Shaping a nanobody against Intracellular protease 1

An arginine stands out in this site on Intracellular protease 1, the only positive charge among hydrophobic strand residues, tyrosines and acidic side chains.

Target sequence: MKIAFVIYDGITLLDFAGVFDPITRLKTMGFRYDLRWDLCARKDTIRSTEGVTFTASRVDNNLAEYDYVIVPGETG

Starting nanobody: QVQLVQSGGGLVQAGGSLRLSCAASVRISSNYIVGWYRQAPGKQRELVADILGGSSTYYADSGKGRFTISRDNAKNTVYLQMNRLKPEDTAVYYCHALDIARPKNNAWGQGTQVTVSS

Folding the sequences together gives this model.
Amino acid sequence: MKIAFVIYDGITLLDFAGVFDPITRLKTMGFRYDLRWDLCARKDTIRSTEGVTFTASRVDNNLAEYDYVIVPGETG
Amino acid sequence: QVQLVQSGGGLVQAGGSLRLSCAASVRISSNYIVGWYRQAPGKQRELVADILGGSSTYYADSGKGRFTISRDNAKNTVYLQMNRLKPEDTAVYYCHALDIARPKNNAWGQGTQVTVSS
């Protein structure tokens, strides 16, 4: 199972950690040994609202290749 | 399955403006990543602009400052306003919608020719 976490300028640390931490624990706790993920962005470096920088693992890649896409902080 | 129907392309002189429209057959909410791509002859399809979820926008360098992406949720329509058009903007423009819950089940519009004469 492969997940894209979409990160972007203006993301909050809480929104990111609130989905990233629980989901990645599925692998570290042994429930989903085949779980893989990428941090996907439109540029190499993303700045949170709090001024923390993230380095994307994939830039401008095809999100249709993932089983799930998660956009932290987007509620609709 | 989302169906996307495009309109608004055509021939325009350099310096002119066009507004592209993309109407969806179903409600496109914050669960969709929606955007515009273009493909010039002999080139790969490239991203022009998109909207992540409800509000975060991205613009490729080629159109930054000249192009504006927007959406009207009441009309289920996404727009690309293109100002100060250049001959280099000549391409077929495609809208794209990706459901984040089922990204492999994404949809493309039929394509709209934009031709910018000098």
């Amino acid at each position: 199972m492969k997940i894209a976490f979409v990160i972007y300028d203006g993301i909050t640390l809480l929104d990111f950690a609130g989905v990233f931490d629980p989901i990645t624990r599925l692998k570290t706790m042994g429930f989903r040994y085949d779980l893989r993920w990428d941090l996907c962005a439109r540029k190499d470096t993303i700045r949170s609202t709090e001024g923390v920088t993230f380095t994307a693992s994939r830039v401008d890649n095809n999100l249709a290749e993932y089983d799930y896409v998660i956009v932290p902080g987007e509620t609709g | 399955q989302v169906q996307l129907v495009q309109s608004g392309g055509g021939l325009v002189q350099a310096g002119g403006s066009l507004r592209l429209s993309c109407a969806a057959s179903v409600r496109i909410s914050s669960n969709y990543i929606v955007g515009w791509y273009r493909q010039a002859p002999g080139k790969q399809r490239e991203l022009v602009a998109d909207i992540l979820g409800g509000s975060s926008t991205y613009y490729a360098d080629s159109g930054k400052g000249r192009f504006t992406i927007s959406r009207d949720n009441a009309k289920n329509t996404v727009y690309l306003q293109m100002n100060r058009l250049k001959p280099e903007d000549t391409a077929v423009y495609y809208c794209h919608a990706l459901d984040i819950a089922r990204p492999k089940n994404n949809a493309w519009g039929q394509g709209t020719q934009v031709t910018v004469s000098s």

All structures and binding effects here are computed, and none is measured. At the start, the binder's CDR2 loop meets target V6, Y8, R42 and E74, while its CDR3 loop lies along the target from L63 to V69. Every mutation is in the binder, and each mutant is built from, and compared with, the best design so far.

Binder L52, in CDR2, rests against target V6 and Y8. What happens when L52F puts an aromatic ring there?

Prediction: The mutant underperforms in silico, so leucine stays. Its placement on the target is uncertain, but a rigid ring may fit this hydrophobic patch less well than leucine does.

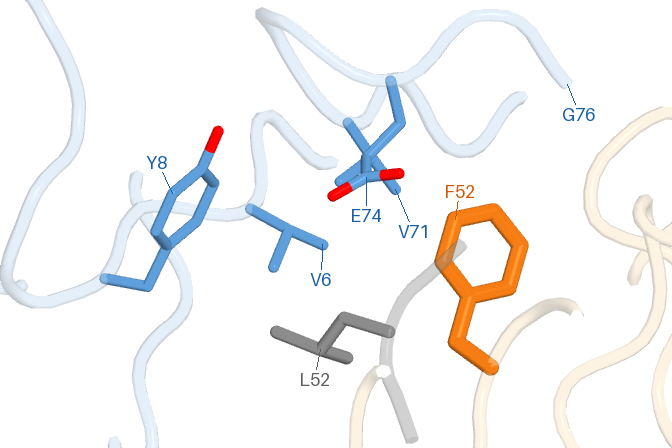
L52F near target V6, Y8, V71 and E74, with the old side chain gray, the new one orange and target residues blue. Dashes in these pictures mark polar contacts in a single prediction; the text follows the consensus of the predictions, so the two can differ.

In CDR3, binder K104 forms a salt bridge with target D67. How does the short, uncharged side chain of K104S fare?

Prediction: The mutation is predicted to be deleterious and is dropped. No reliable structure emerges, though serine cannot supply lysine's charge or reach, making the lost salt bridge a likely cause.

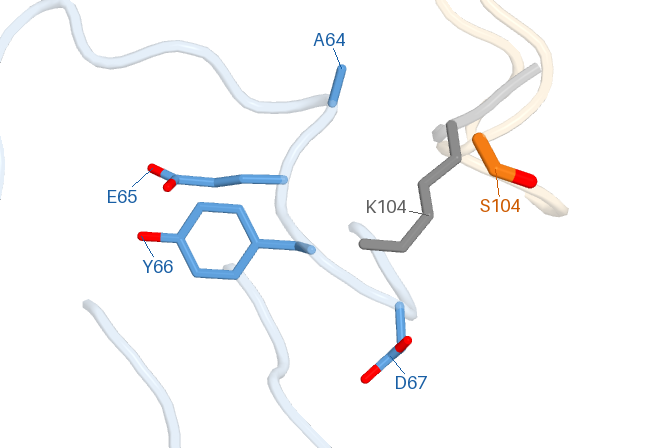
K104S beside target A64, E65, Y66 and D67.

Within CDR2, the backbone of binder G54 hydrogen-bonds to target E74, and binder Y58 leans on target R42. What does G54A+Y58L do?

Prediction: It scores below the starting design, with its contacts unresolved. Alanine might restrict the loop's backbone, or leucine might be a poorer partner for arginine, but the effects cannot be separated.

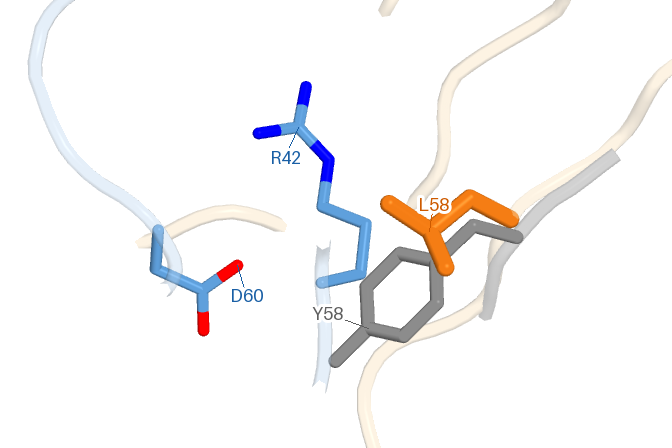
Y58L laid onto the earlier design's pose, near target R42 and D60.

Binder S30, in CDR1, only grazes target T75 and G76. Does the extra methyl group of S30T matter?

Prediction: Predicted binding is essentially unchanged, and serine is kept. The mutant's geometry is uncertain, but a conservative change at the rim plausibly has little to gain or lose.

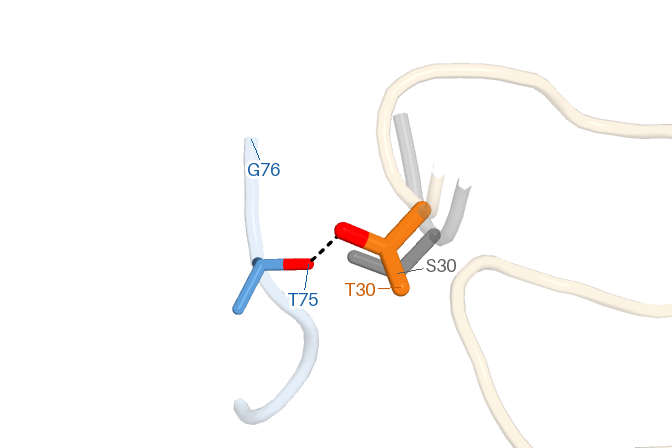
S30T next to target T75 and G76.

Binder A101, in CDR3, makes only glancing contact with target D67 and Y68. What comes of enlarging it with A101I?

Prediction: This mutation is predicted to impair binding. There are no trustworthy contacts to explain why, although a side chain that branches close to the backbone could crowd the loop.

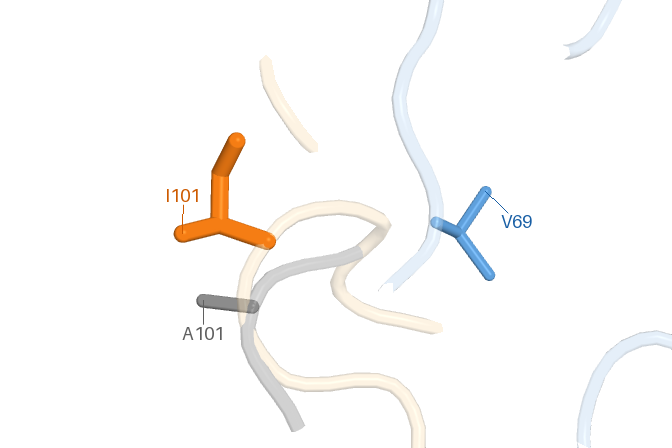
A101I overlaid on the earlier pose, beside target V69.

Methionine is hydrophobic like leucine, but unbranched and more flexible. How does L52M fare where binder L52 meets target V6 and Y8?

Prediction: The mutant scores below the starting design and cannot be placed reliably. With both a ring and a flexible chain falling short, leucine's particular shape seems to matter beyond hydrophobicity alone.

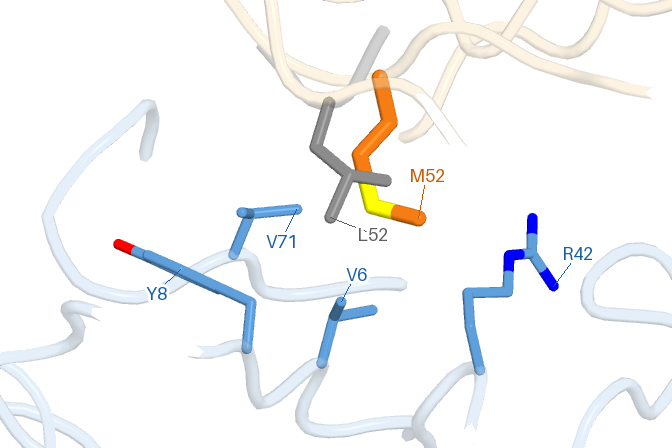
L52M among target V6, Y8, R42 and V71.

G54A+Y58F alters the binder glycine bonded to target E74 and removes just the hydroxyl from the binder ring lying on target R42. What is the result?

Prediction: Predicted binding is reduced, and the arrangement of the complex is unclear. G54A is a suspect because both double mutants share it, but it is never tested alone, and both also lose the tyrosine hydroxyl.

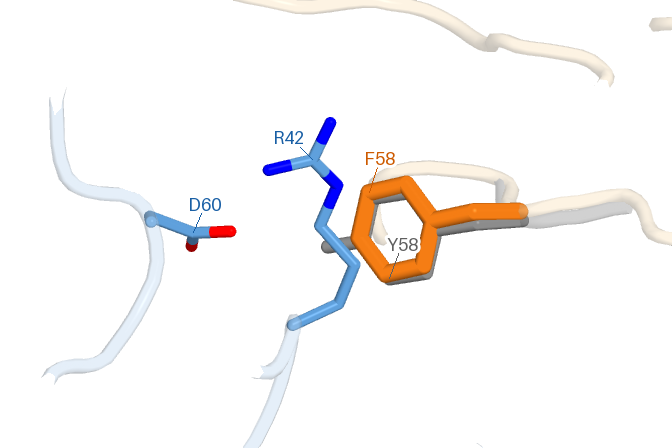
Y58F superimposed on the earlier pose, with target R42 and D60.

Y58E+N106A swaps the binder ring against target R42 for an acid and trims a CDR3 asparagine that brushes target A64. How does this pair compare?

Prediction: It outperforms the starting design in silico, and both mutations are carried forward. Binder E58 still lies against target R42 and now forms a salt bridge with it, while binder A106 remains marginal. Elsewhere, binder I33 gains contact with target V71, and target E74 picks up a backbone hydrogen bond from binder S55 and packing from binder S56. Charge pairing is the likeliest explanation, though neither mutation is tested separately.

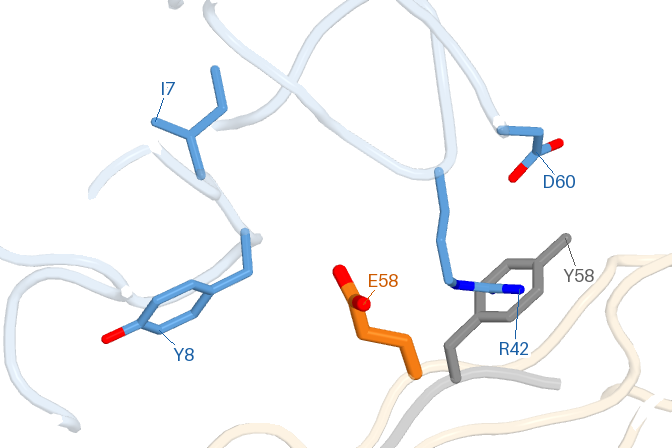
Y58E with target I7, Y8, R42 and D60.

In CDR2, binder G53 scarcely reaches target E74, while binder G54 bonds to it through the backbone. What follows from G53Y+G54E?

Prediction: The mutant scores far below the best design so far and yields no dependable structure. The turn may need glycine's flexibility, the tyrosine may clash, or the new glutamate may repel target E74.

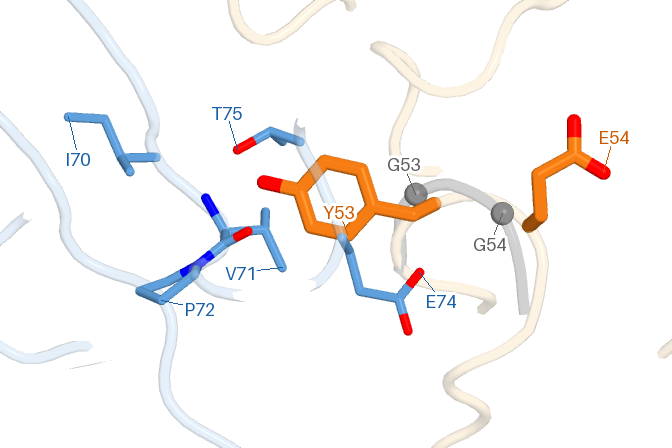
G53Y+G54E laid onto the earlier pose, near target V71, P72, E74 and T75.

Binder S56 sits against target E74 and hydrogen-bonds to it through both backbone and side chain. What does the nonpolar replacement S56V bring?

Prediction: Predicted binding is improved, and the mutation is kept. Binder V56 loses those hydrogen bonds but stays against target E74 and adds contact with target Y8. Covering an aromatic ring is probably worth more here than polar bonds that water can also supply.

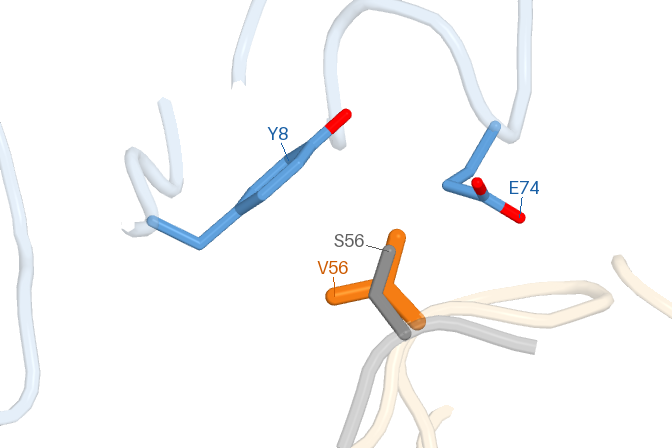
S56V beside target Y8 and E74.

Binder I100, in CDR3, makes a backbone-to-backbone hydrogen bond with target V69 and nestles against target V69 and T75. What changes with I100M?

Prediction: The mutation is predicted to be beneficial and joins the best design so far. Binder M100 keeps the backbone bond and packing with target V69, and trades target T75 for V71. Binder K104 also regains its salt bridge with target D67, which had lapsed along the way. The longer, unbranched chain likely reaches the hydrophobic valine surface more easily.

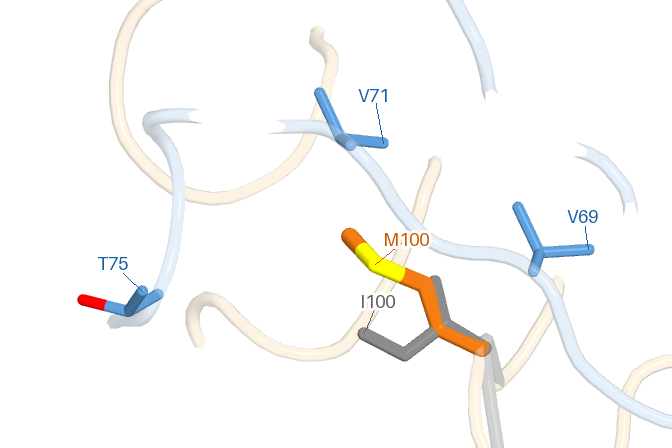
I100M with target V69, V71 and T75.

Binder S55, in CDR2, now hydrogen-bonds to target E74 through its backbone and hydroxyl. How does S55K, a positive charge beside that acid, perform?

Prediction: Predicted binding is sharply reduced, and serine stays. Where the lysine would settle is unknown. A short hydroxyl may fit a close bonding geometry that a long chain cannot, even with a complementary charge.

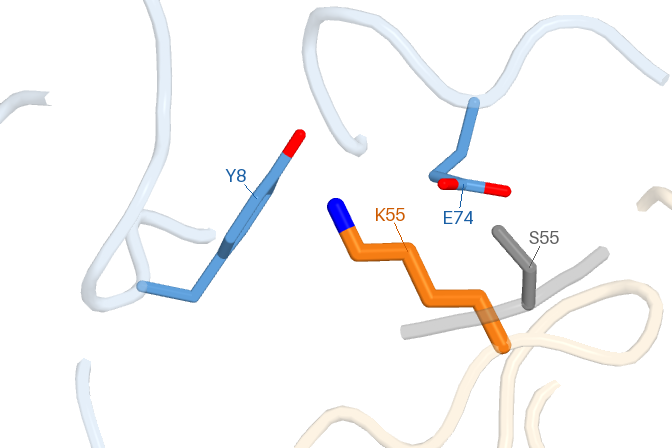
S55K overlaid on the earlier pose, near target Y8 and E74.

S55G+P103L removes the same binder hydroxyl from target E74 and replaces the CDR3 proline cradled by target Y66, D67, Y68 and V69. What is their joint effect?

Prediction: The pair is predicted to be strongly deleterious and gives no credible complex. Either the lost hydrogen bond or the loss of proline's compact ring could be responsible, and both loops may become looser.

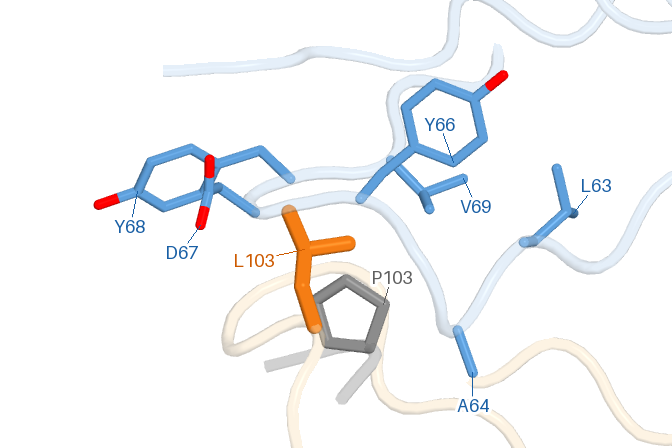
P103L set onto the earlier pose, with target L63, A64 and Y66 through V69.

Binder M100 contacts target V69 and V71, while binder K104 lies along target Y66 and pairs with target D67. Where does M100I+K104S land?

Prediction: It falls far below the best design so far in silico, with no clear binding arrangement. Isoleucine already trailed methionine here, and K104S alone was unfavorable earlier, so both probably contribute.

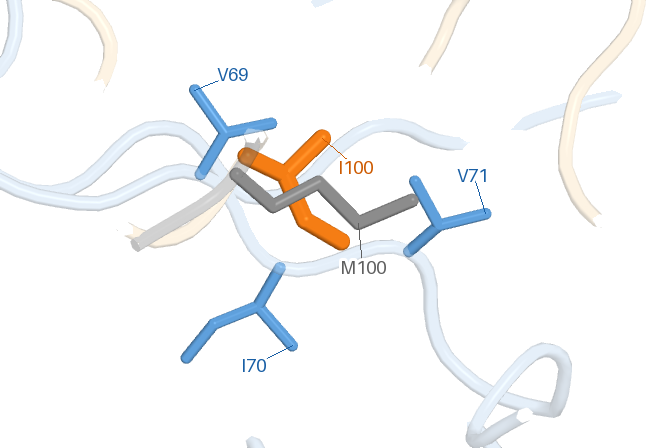
M100I superimposed on the earlier pose, beside target V69, I70 and V71.

Binder A101 still only skims target D67 and Y68. What if A101G takes its methyl group away?

Prediction: The mutation is predicted to be neutral, and alanine is retained. Binder G101 makes the same faint contacts. Taken with A101I, this suggests a position that needs little from its side chain as long as it stays small.

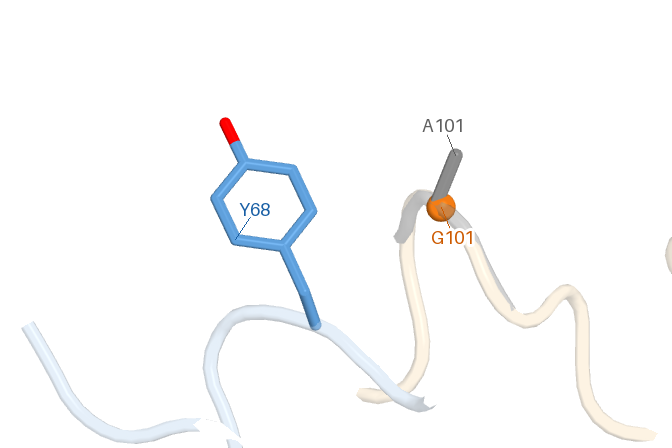
A101G next to target Y68.

Binder P103 fits against the target stretch from Y66 to V69. How does P103Q, with its flexible polar side chain, compare?

Prediction: The mutant underperforms by a wide margin in silico, and its contacts cannot be assigned. This time the proline is changed alone, so the position itself matters, presumably because the ring both shapes CDR3 and fills this surface.

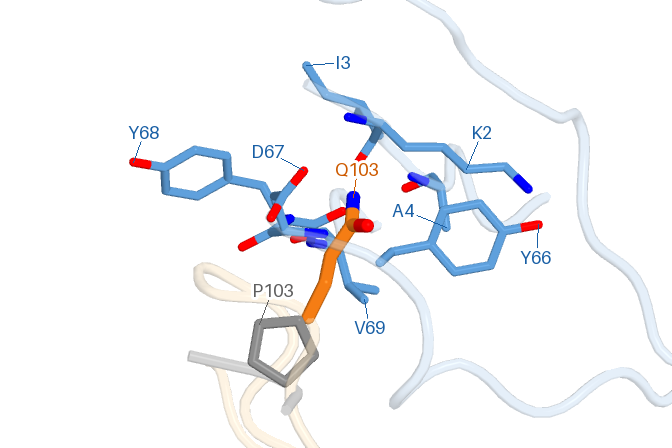
P103Q laid onto the earlier pose, near target K2 through A4 and Y66 through V69.

Binder I33, in CDR1, touches target V71, and binder K104 contacts target Y66 while bridging to target D67. What happens when I33F+K104Y makes both aromatic?

Prediction: The pair is predicted to impair binding severely and is discarded. No firm structure is available. Losing the lysine's charge would fit the other mutants at that position, but crowding by the phenylalanine could also contribute.

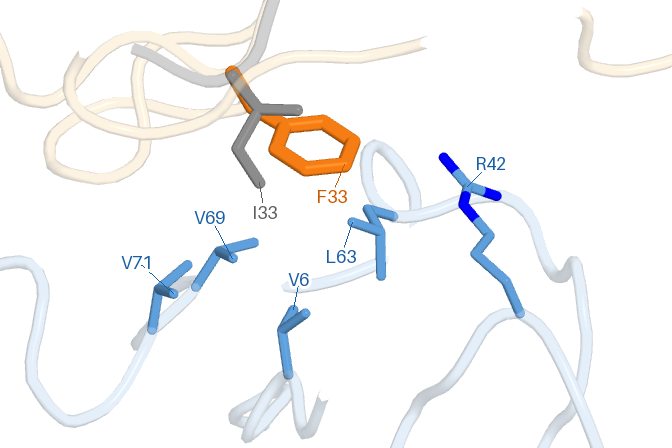
I33F overlaid on the earlier pose, among target V6, R42, L63, V69 and V71.

The best design overall carries S56V+Y58E+I100M+N106A. It scores far above the starting nanobody in silico, and its interface is modelled with confidence.

Final sequence: QVQLVQSGGGLVQAGGSLRLSCAASVRISSNYIVGWYRQAPGKQRELVADILGGSVTEYADSGKGRFTISRDNAKNTVYLQMNRLKPEDTAVYYCHALDMARPKNAAWGQGTQVTVSS

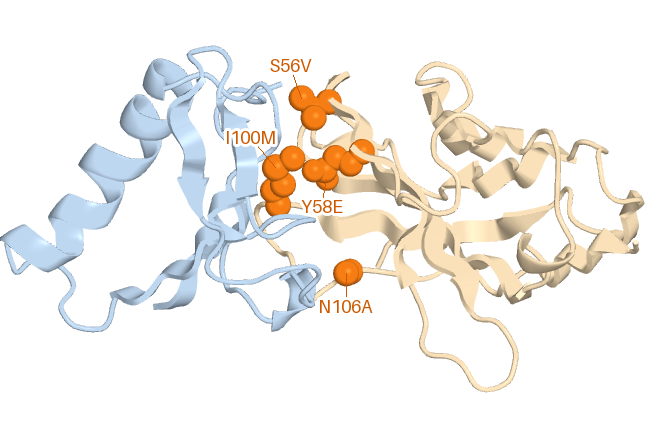
The whole final complex, with the target pale blue, the binder pale orange and the side chains that differ from the start as orange spheres.

What does this target want from a binder? Around target R42, the predictions favor acids: binder D50 and E58 form salt bridges, supported by packing from framework L47 and a hydrogen bond from framework Y37. The preference for E58 is inferred, since it arrives together with N106A.

On the hydrophobic surface, they favor nonpolar side chains of particular shapes. Binder L52 covers target V6, Y8 and V71, binder V56 meets target Y8, and binder M100 spans target V69 and V71 while bonding to the strand's backbone. Binder I33 and L98 add further packing. On either side, the binder's small G54 and S55 hydrogen-bond to target E74, its rigid P103 fits against target Y66 through V69, and its positive K104 pairs with target D67.

In the binder, the predictions argue against phenylalanine or methionine at 52, larger residues in the turn from 53 to 55, bulk at 101, and giving up P103 or the charge of K104. Small changes at the rim, such as S30T and A101G, are expected to make little difference.